# A nanobody on the strands and loops of TREM2

A glutamine on one strand of human TREM2, an immune receptor of microglia, was the most distinctive residue of this site: in the starting complex, several nanobody side chains converged on it. Nothing described here was made or assayed; all structures and binding effects were computed.

Target sequence: TGHNTTVFQGVAGQSLQVSCPYDSMKHWGRRKAWCRQLGEKGPCQRVVSTHNLWLLSFLRRWNGSTAITDDTLGGTLTITLRNLQPHDAGLYQCQSLHGSEADTLRKVLVEVLADPLGTKHHHHHH

Starting nanobody: QVQLVESGGGLVQAGGSLRLSCAASGFTFSDGNFWWYRQAPGKEREWVAAIEKGTGKTWYADSVKGRFTISRDNAKNTVYLQMNSLKPEDTAVYYCNVDHDDPWDDEGQYWGQGTQVTVSA

Backbone model:
Amino acid sequence: TGHNTTVFQGVAGQSLQVSCPYDSMKHWGRRKAWCRQLGEKGPCQRVVSTHNLWLLSFLRRWNGSTAITDDTLGGTLTITLRNLQPHDAGLYQCQSLHGSEADTLRKVLVEVLADPLGTKHHHHHH
Amino acid sequence: QVQLVESGGGLVQAGGSLRLSCAASGFTFSDGNFWWYRQAPGKEREWVAAIEKGTGKTWYADSVKGRFTISRDNAKNTVYLQMNSLKPEDTAVYYCNVDHDDPWDDEGQYWGQGTQVTVSA
Repeated sequence: TGHNTTVFQGVAGQSLQVSCPYDSMKHWGRRKAWCRQLGEKGPCQRVVSTHNLWLLSFLRRWNGSTAITDDTLGGTLTITLRNLQPHDAGLYQCQSLHGSEADTLRKVLVEVLADPLGTKHHHHHH
Repeated sequence: QVQLVESGGGLVQAGGSLRLSCAASGFTFSDGNFWWYRQAPGKEREWVAAIEKGTGKTWYADSVKGRFTISRDNAKNTVYLQMNSLKPEDTAVYYCNVDHDDPWDDEGQYWGQGTQVTVSA
């Protein structure tokens, strides 16, 4: 595609918010989704999507620790990754759904930084 | 209520084969995109293979390409993972996952409980 990848960095154990702006008039009435890109040229697996009734898109929808909400008048899709873990790192897309197809709104690289206090062995106590 | 039940795991020697099954219920099977993941002890869950609804197009992680084959049988509501030329590094719990687009189902994505595959040297 022609989309540049935007990098969002979070710290393990904390929350990360990802925003995906879009043209509200172009995407009027369309549901949105957050998906994980698998493999270099593989599919993008849907993680979570906005409410099935478009007028309720502002309501948060959850899958596990990941939430999505859509400000349809302002044209901003917001994803929240709570309690970020190393396995959350990877490539994702914000998508606008229409029929059986999806338009990419933004390609996102999620990077997870180690908690500086959380991963070291204490060598002094065997 | 969507349910996925994996089976077919077990102990096998390196070079051997296993076929995993994922029996699905609680939704229209043909509407599901199905995924296999695996998780070895102490490691993060990793994607293995996928099969699309409709066309049945398949996708594989590089680590299993040429050795594993994903397939679906719509008449039996079952997805399979044929694993050939198994290696000790394939040892993991294998999980089936489905995503489907149901306007009345807020979750849209479901996991099975997993089946253990152990490959001995």

Numbering runs sequentially along each chain, not by an antibody scheme. The glutamine, target Q45, accepted or donated hydrogen bonds with binder Y37 and N97. Binder W35, W47 and W59 covered the neighboring target surface from L38 to P43, while CDR3 reached target R31, N52 and R61. All mutations were in the binder, and each mutant was compared with its parent, the best design up to that point.

## The acidic CDR3 loop and its aromatic neighbors

The first mutant combined A50I, D101F, D102Y and D106T, and its predicted binding worsened. The three aspartates had supplied a salt bridge to target R31 and backbone hydrogen bonds to N52 and R61. The mutant had no reliable pose, so the loss could not be traced.

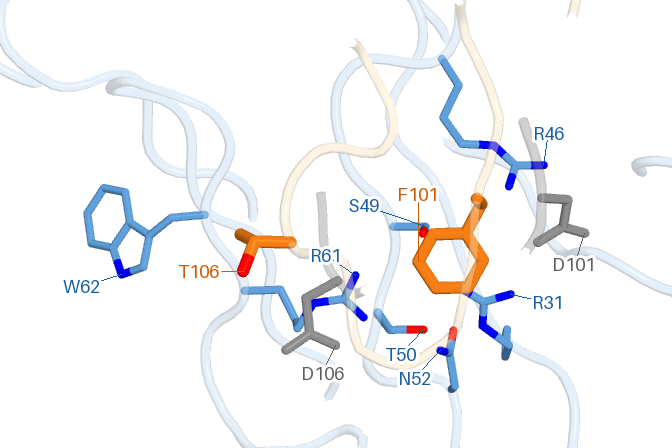
D106T and D101F laid onto the parent's pose near target R31, N52 and R61, with old side chains gray, new ones orange and target residues blue. Throughout, dashed lines are the polar contacts of just the one model drawn; the text goes by what most predictions agree on, which may be fewer bonds.

Together, D101S, D102N, P103A and E107Q seemed inconsequential for predicted binding. The salt bridge to target R31 and the backbone bonds to N52 disappeared, while Q107, like the glutamate, only grazed target R61. Those lost bonds were apparently dispensable here.

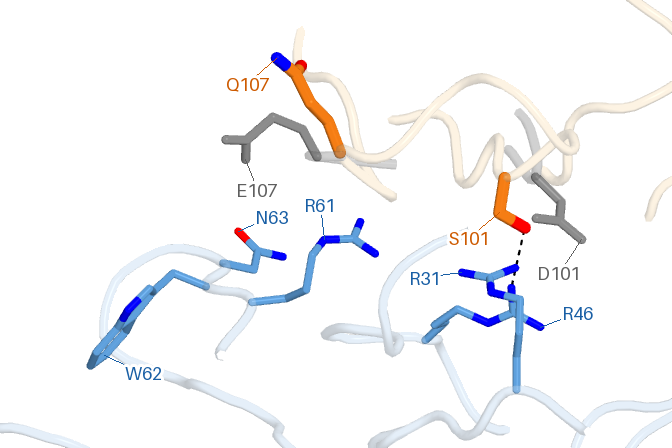
E107Q and D101S near target R31, R46 and R61.

With W35L, W59I and D106Y, computed affinity fell, and no dependable pose emerged. Both tryptophans had lain against target P43, and D106 had bonded to R61 through its backbone. Smaller aliphatic groups may have covered the proline poorly, but no mutation was isolated.

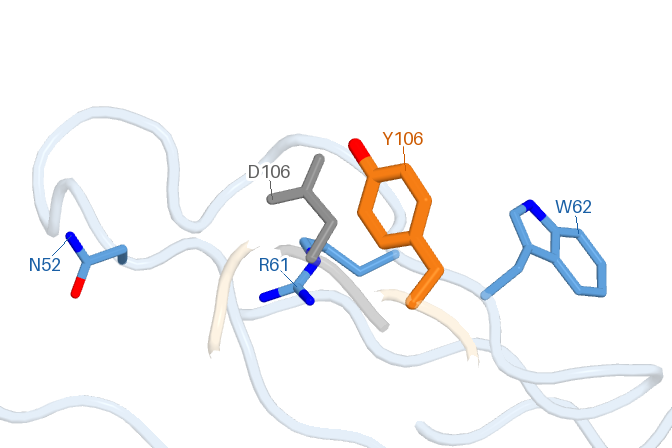
D106Y near target N52, R61 and W62.

For P103E, W104D and Q109F, the prediction was weaker binding. Binder P103 had bonded through its backbone to target N52, which W104 brushed, and Q109 had bonded to the backbone of target R46. The mutant's placement was too uncertain to show what replaced these contacts.

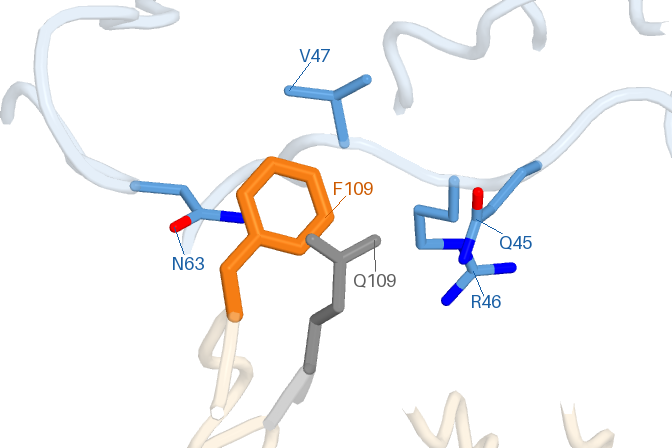
Q109F laid onto the parent's pose near target Q45, R46 and V47.

## The surface around target L38 and Q45

The combination of W35V, N97L, D105Y and D106Q appeared strongly unfavorable to modelled binding and gave no credible pose. Valine offered far less surface than tryptophan, and leucine could not reproduce the hydrogen bond from N97 to target Q45. Weakening both partners of the glutamine was a plausible cause.

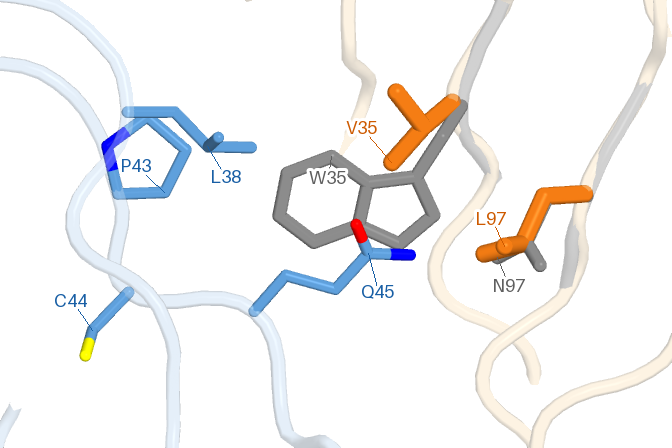
W35V and N97L laid onto the parent's pose near target L38, P43 and Q45.

With W35Y alone, predicted affinity rose sharply, and this mutant became the parent. Tyrosine kept the packing on target L38 and Q45 but gave up P43. Binder W47 gained target G39, while Y37 stopped packing on Q45 and W59 left K41. The contacts did not explain so large a gain, though a single ring may have fitted better than the bulkier indole.

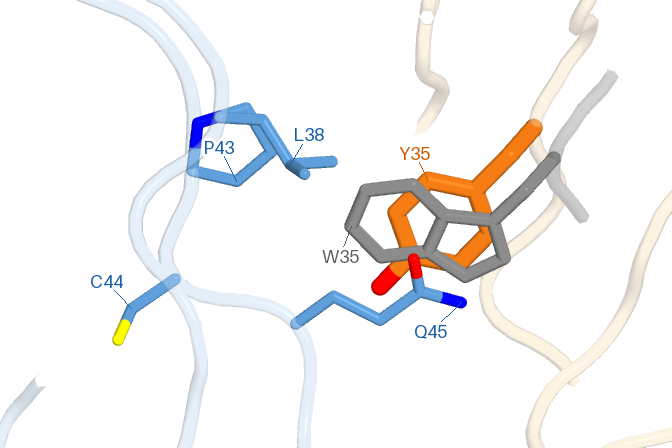
W35Y beside target L38, P43 and Q45.

## The end of CDR3 and the CDR1 contact

Next came G108T, under which computed binding held. Glycine had scarcely reached the target, whereas threonine packed on target V48 and hydrogen-bonded to N63 and the V47 backbone. The added contacts brought no net benefit, and the glycine stayed.

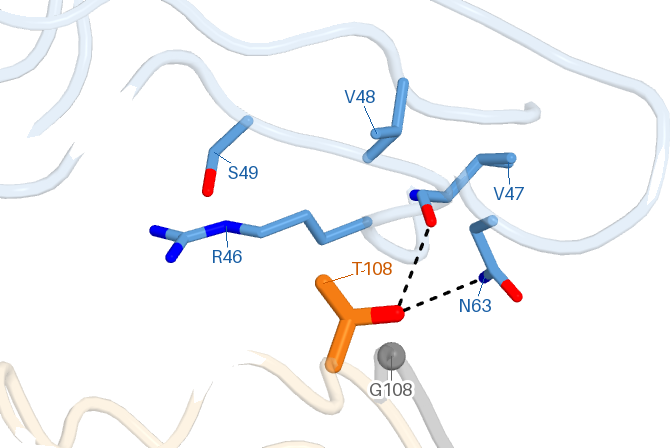
G108T near target V47, V48 and N63.

Q109E likewise seemed to make little difference to predicted binding. The glutamine had only skimmed target Q45 and R46 in this parent. Glutamate bonded to target N63 through its backbone, not its charged group, and binder D101 regained its salt bridge to R31.

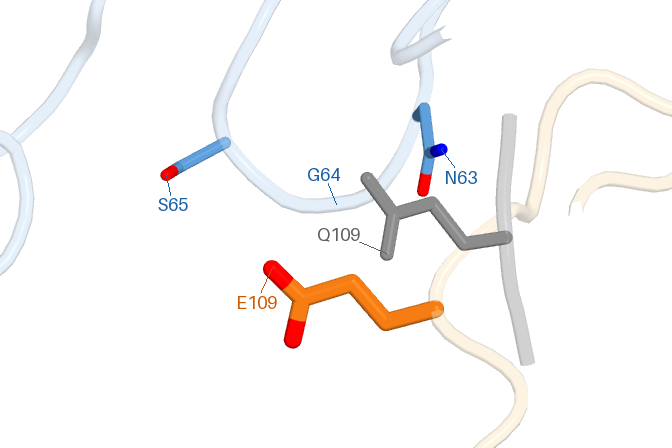
Q109E near target N63, G64 and S65, with the parent laid onto the new pose.

With Y35F, D102T and D106G, modelled affinity stayed where it was. Phenylalanine packed on target L38 and Q45 as tyrosine had, suggesting that the ring mattered more than the hydroxyl. Position 106 lost a salt bridge to target R61, while D101 recovered one to R31.

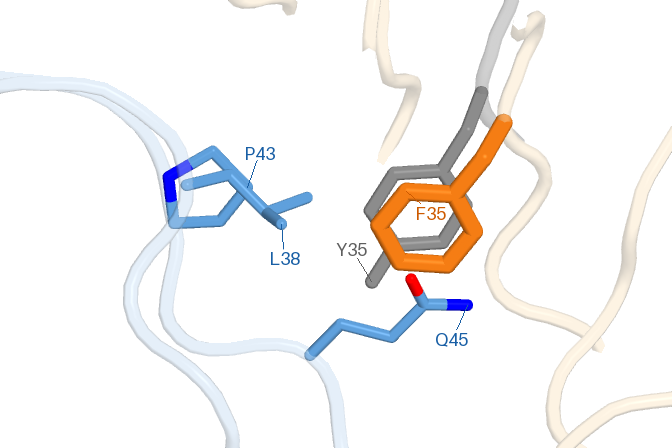
Y35F beside target L38, P43 and Q45.

The mutant bearing Y35W, T55G, P103E and Q109L was predicted to bind much worse, with no trustworthy pose. It undid the earlier gain at position 35 and replaced the proline whose backbone bonded to target N52. Either could have contributed, since T55 and Q109 had made little contact.

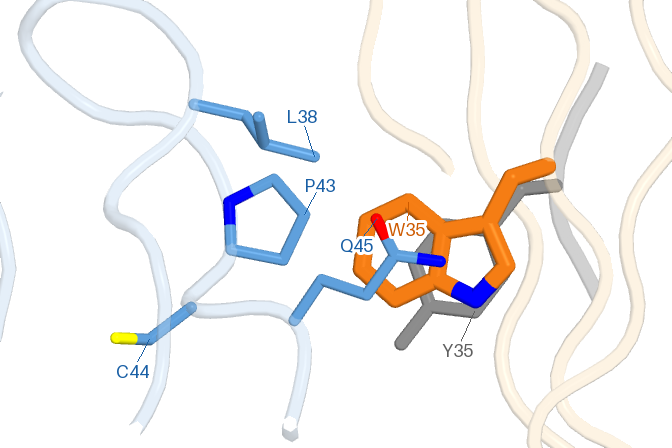
Y35W beside target L38, P43 and Q45.

## The groove by target V48, R61 and N63

As a set, H100Y, W104Y, E107Q and Q109D appeared favorable to predicted binding, and all were carried forward. Neither tyrosine made steady contact, and D109 only grazed target N63. Binder Q107, unlike the glutamate, packed on target V48, R61 and N63, hydrogen-bonded to S49 and R61, and paired backbones with W62. Binder D101 also gained bonds to target R31, S49 and R61. Because E107Q had made no such contacts in the earlier mutant, its fit probably depended on the surrounding sequence.

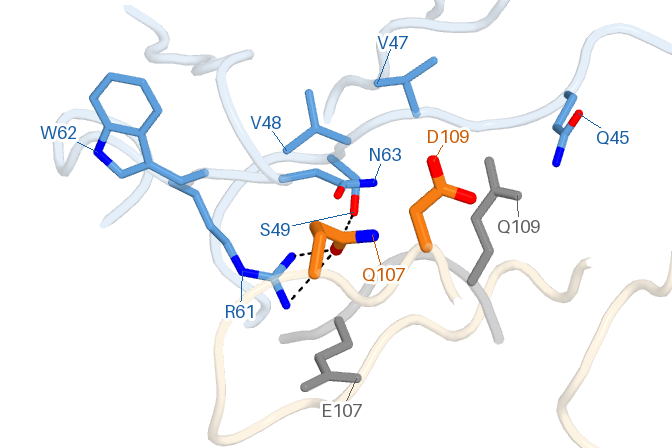
E107Q and Q109D near target V48, S49, R61, W62 and N63.

With Q107W, computed affinity was essentially unchanged, so the glutamine stayed. The indole lay along target R46 to S49 and N63, bonded to the V47 backbone, and preserved the pairing with W62. Broader packing may have offset the lost hydrogen bonds to S49 and R61.

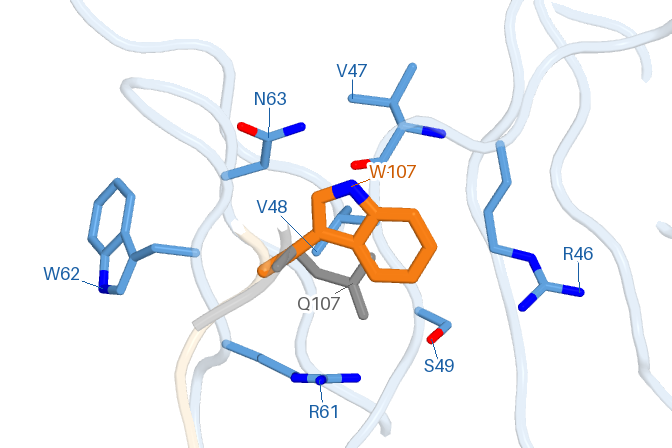
Q107W near target R46, V47, V48, S49 and W62.

For D99G, D106Q and D109A, predicted binding worsened. All three aspartates had touched the target only lightly, yet binder D101, D102 and Q107 now lost their bonds to target R61. The effect seemed indirect, perhaps through loop shape or reduced negative charge.

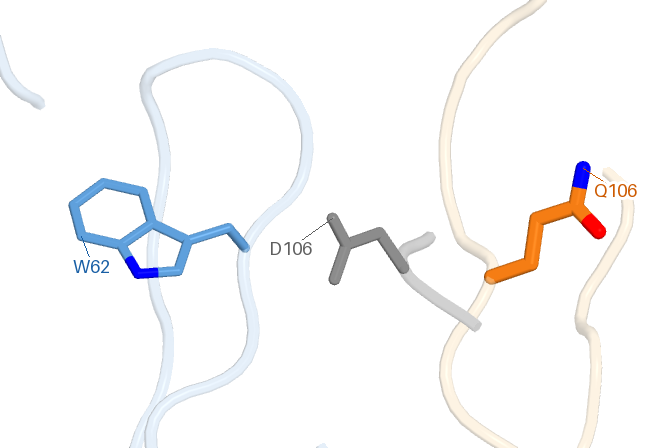
D106Q near target W62.

Y35T, D99I, D101K and D105Y together appeared unfavorable to modelled binding, and the pose shifted. T35 hydrogen-bonded to target Q45 and I99 packed on it, but binder Y37 lost its bond there and W47 left target G42 and P43. Lysine forfeited the salt bridges from D101 to target R31, R46 and R61, as expected of a positive charge among arginines.

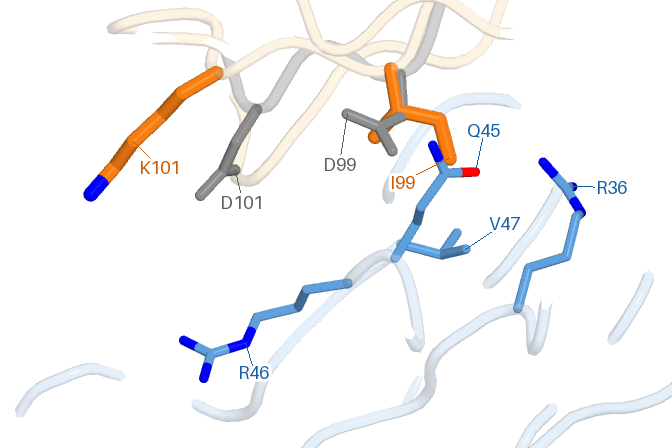
D101K and D99I near target R36, Q45 and R46, with the parent laid onto the new pose.

With P103E, Q107N and D109N, predicted affinity fell steeply, and the binder moved. E103 hydrogen-bonded to target N52 and N109 to Q45, but N107 retained only a faint touch on N63, and binder D101, D102 and D105 all released R61. Asparagine may have been too short for the groove.

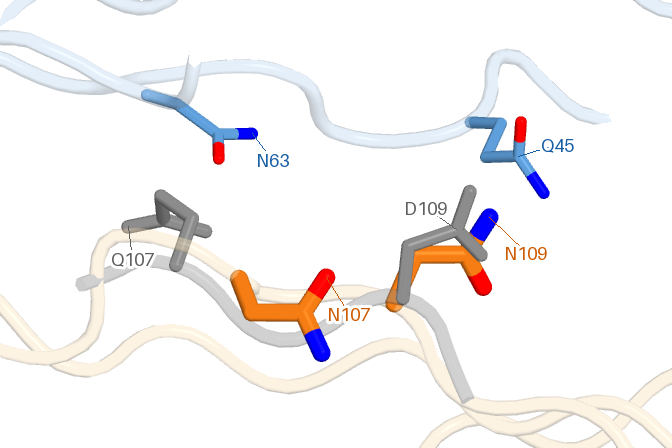
Q107N and D109N near target Q45 and N63, with the parent laid onto the new pose.

The computed consequence of Y35W, Q107E and D109L was far weaker binding, without a well-defined pose. Positions 35 and 107 reverted to their starting residues, replacing the tyrosine on target L38 and Q45 and the glutamine in the groove. Their shares of the loss could not be separated.

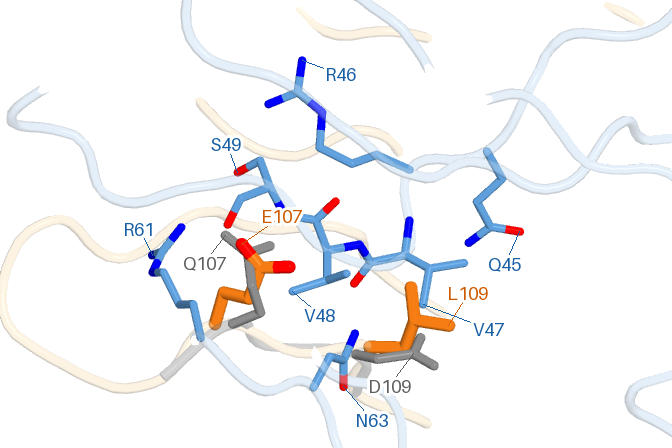
Q107E and D109L laid onto the parent's pose near target V48, S49, R61 and N63.

## The CDR1 margin and the base of CDR3

N33D alone seemed unfavorable to predicted binding. Neither residue made steady contact with the target, but binder Q107 lost its backbone pairing with target W62. The contacts did not reveal how the effect travelled.

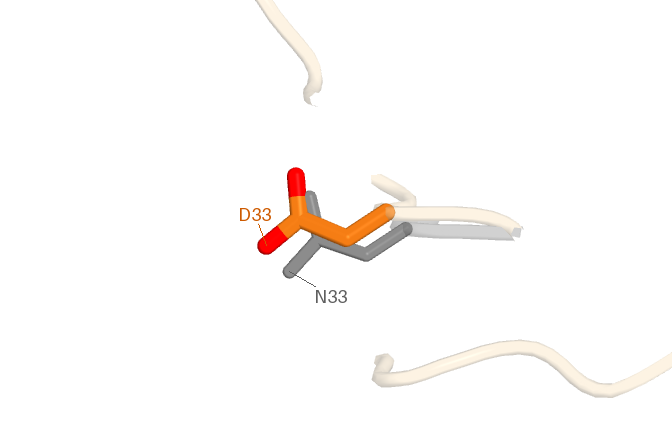
N33D, with no target residue close enough to be drawn.

With D31S, N33D and D99I, predicted affinity rose, and all three were kept. Positions 31 and 33 stayed clear of the target. Isoleucine packed on target Q45 and R46, which aspartate had merely brushed; binder Y37 resumed packing on Q45 and D109 bonded to N63, although bonds to S49 and R61 were lost. Nonpolar contact with the stems of Q45 and R46 plausibly helped, but I99 was never isolated and had also appeared in a weaker mutant.

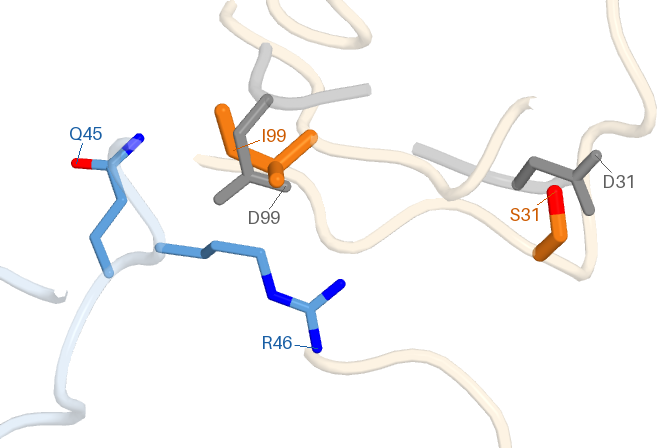
D99I and D31S, with target Q45 and R46.

## The interface as a whole

That last mutant was the best overall, with a confidently modelled interface and far better predicted binding than the start. It carried D31S, N33D, W35Y, D99I, H100Y, W104Y, E107Q and Q109D.

Final nanobody: QVQLVESGGGLVQAGGSLRLSCAASGFTFSSGDFYWYRQAPGKEREWVAAIEKGTGKTWYADSVKGRFTISRDNAKNTVYLQMNSLKPEDTAVYYCNVIYDDPYDDQGDYWGQGTQVTVSA

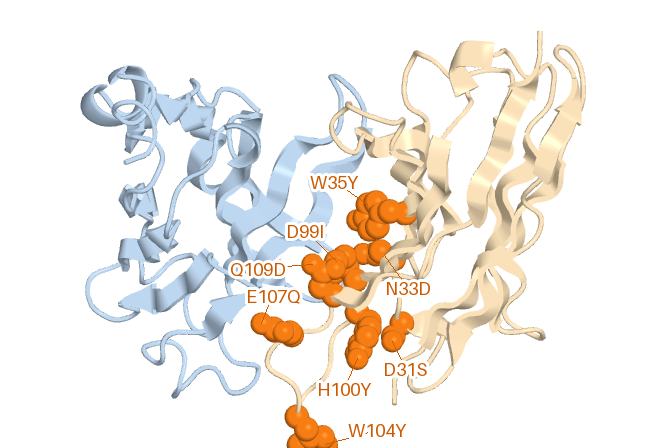
The final complex, with the target pale blue, the binder pale orange and side chains that differ from the start as orange spheres.

The predictions favored a binder built around target Q45, with a six-membered aromatic ring at position 35, hydrogen bonds from Y37 and N97, and probably a nonpolar side chain at 99. Binder W47 and W59 covered target G42 and P43. An acidic CDR3 suited the arginines, with D101 pairing with target R31 and R46 and D106 with R61, although individual salt bridges could be spared. Position 107 accepted glutamine or tryptophan, though Q107 was not among the final model's main contacts.

The predictions disfavored tryptophan at 35 and N33D on its own. On the weaker evidence of combined mutations, they also argued against non-aromatic residues at 35, lysine at 101, glutamate at 103, and asparagine or glutamate at 107.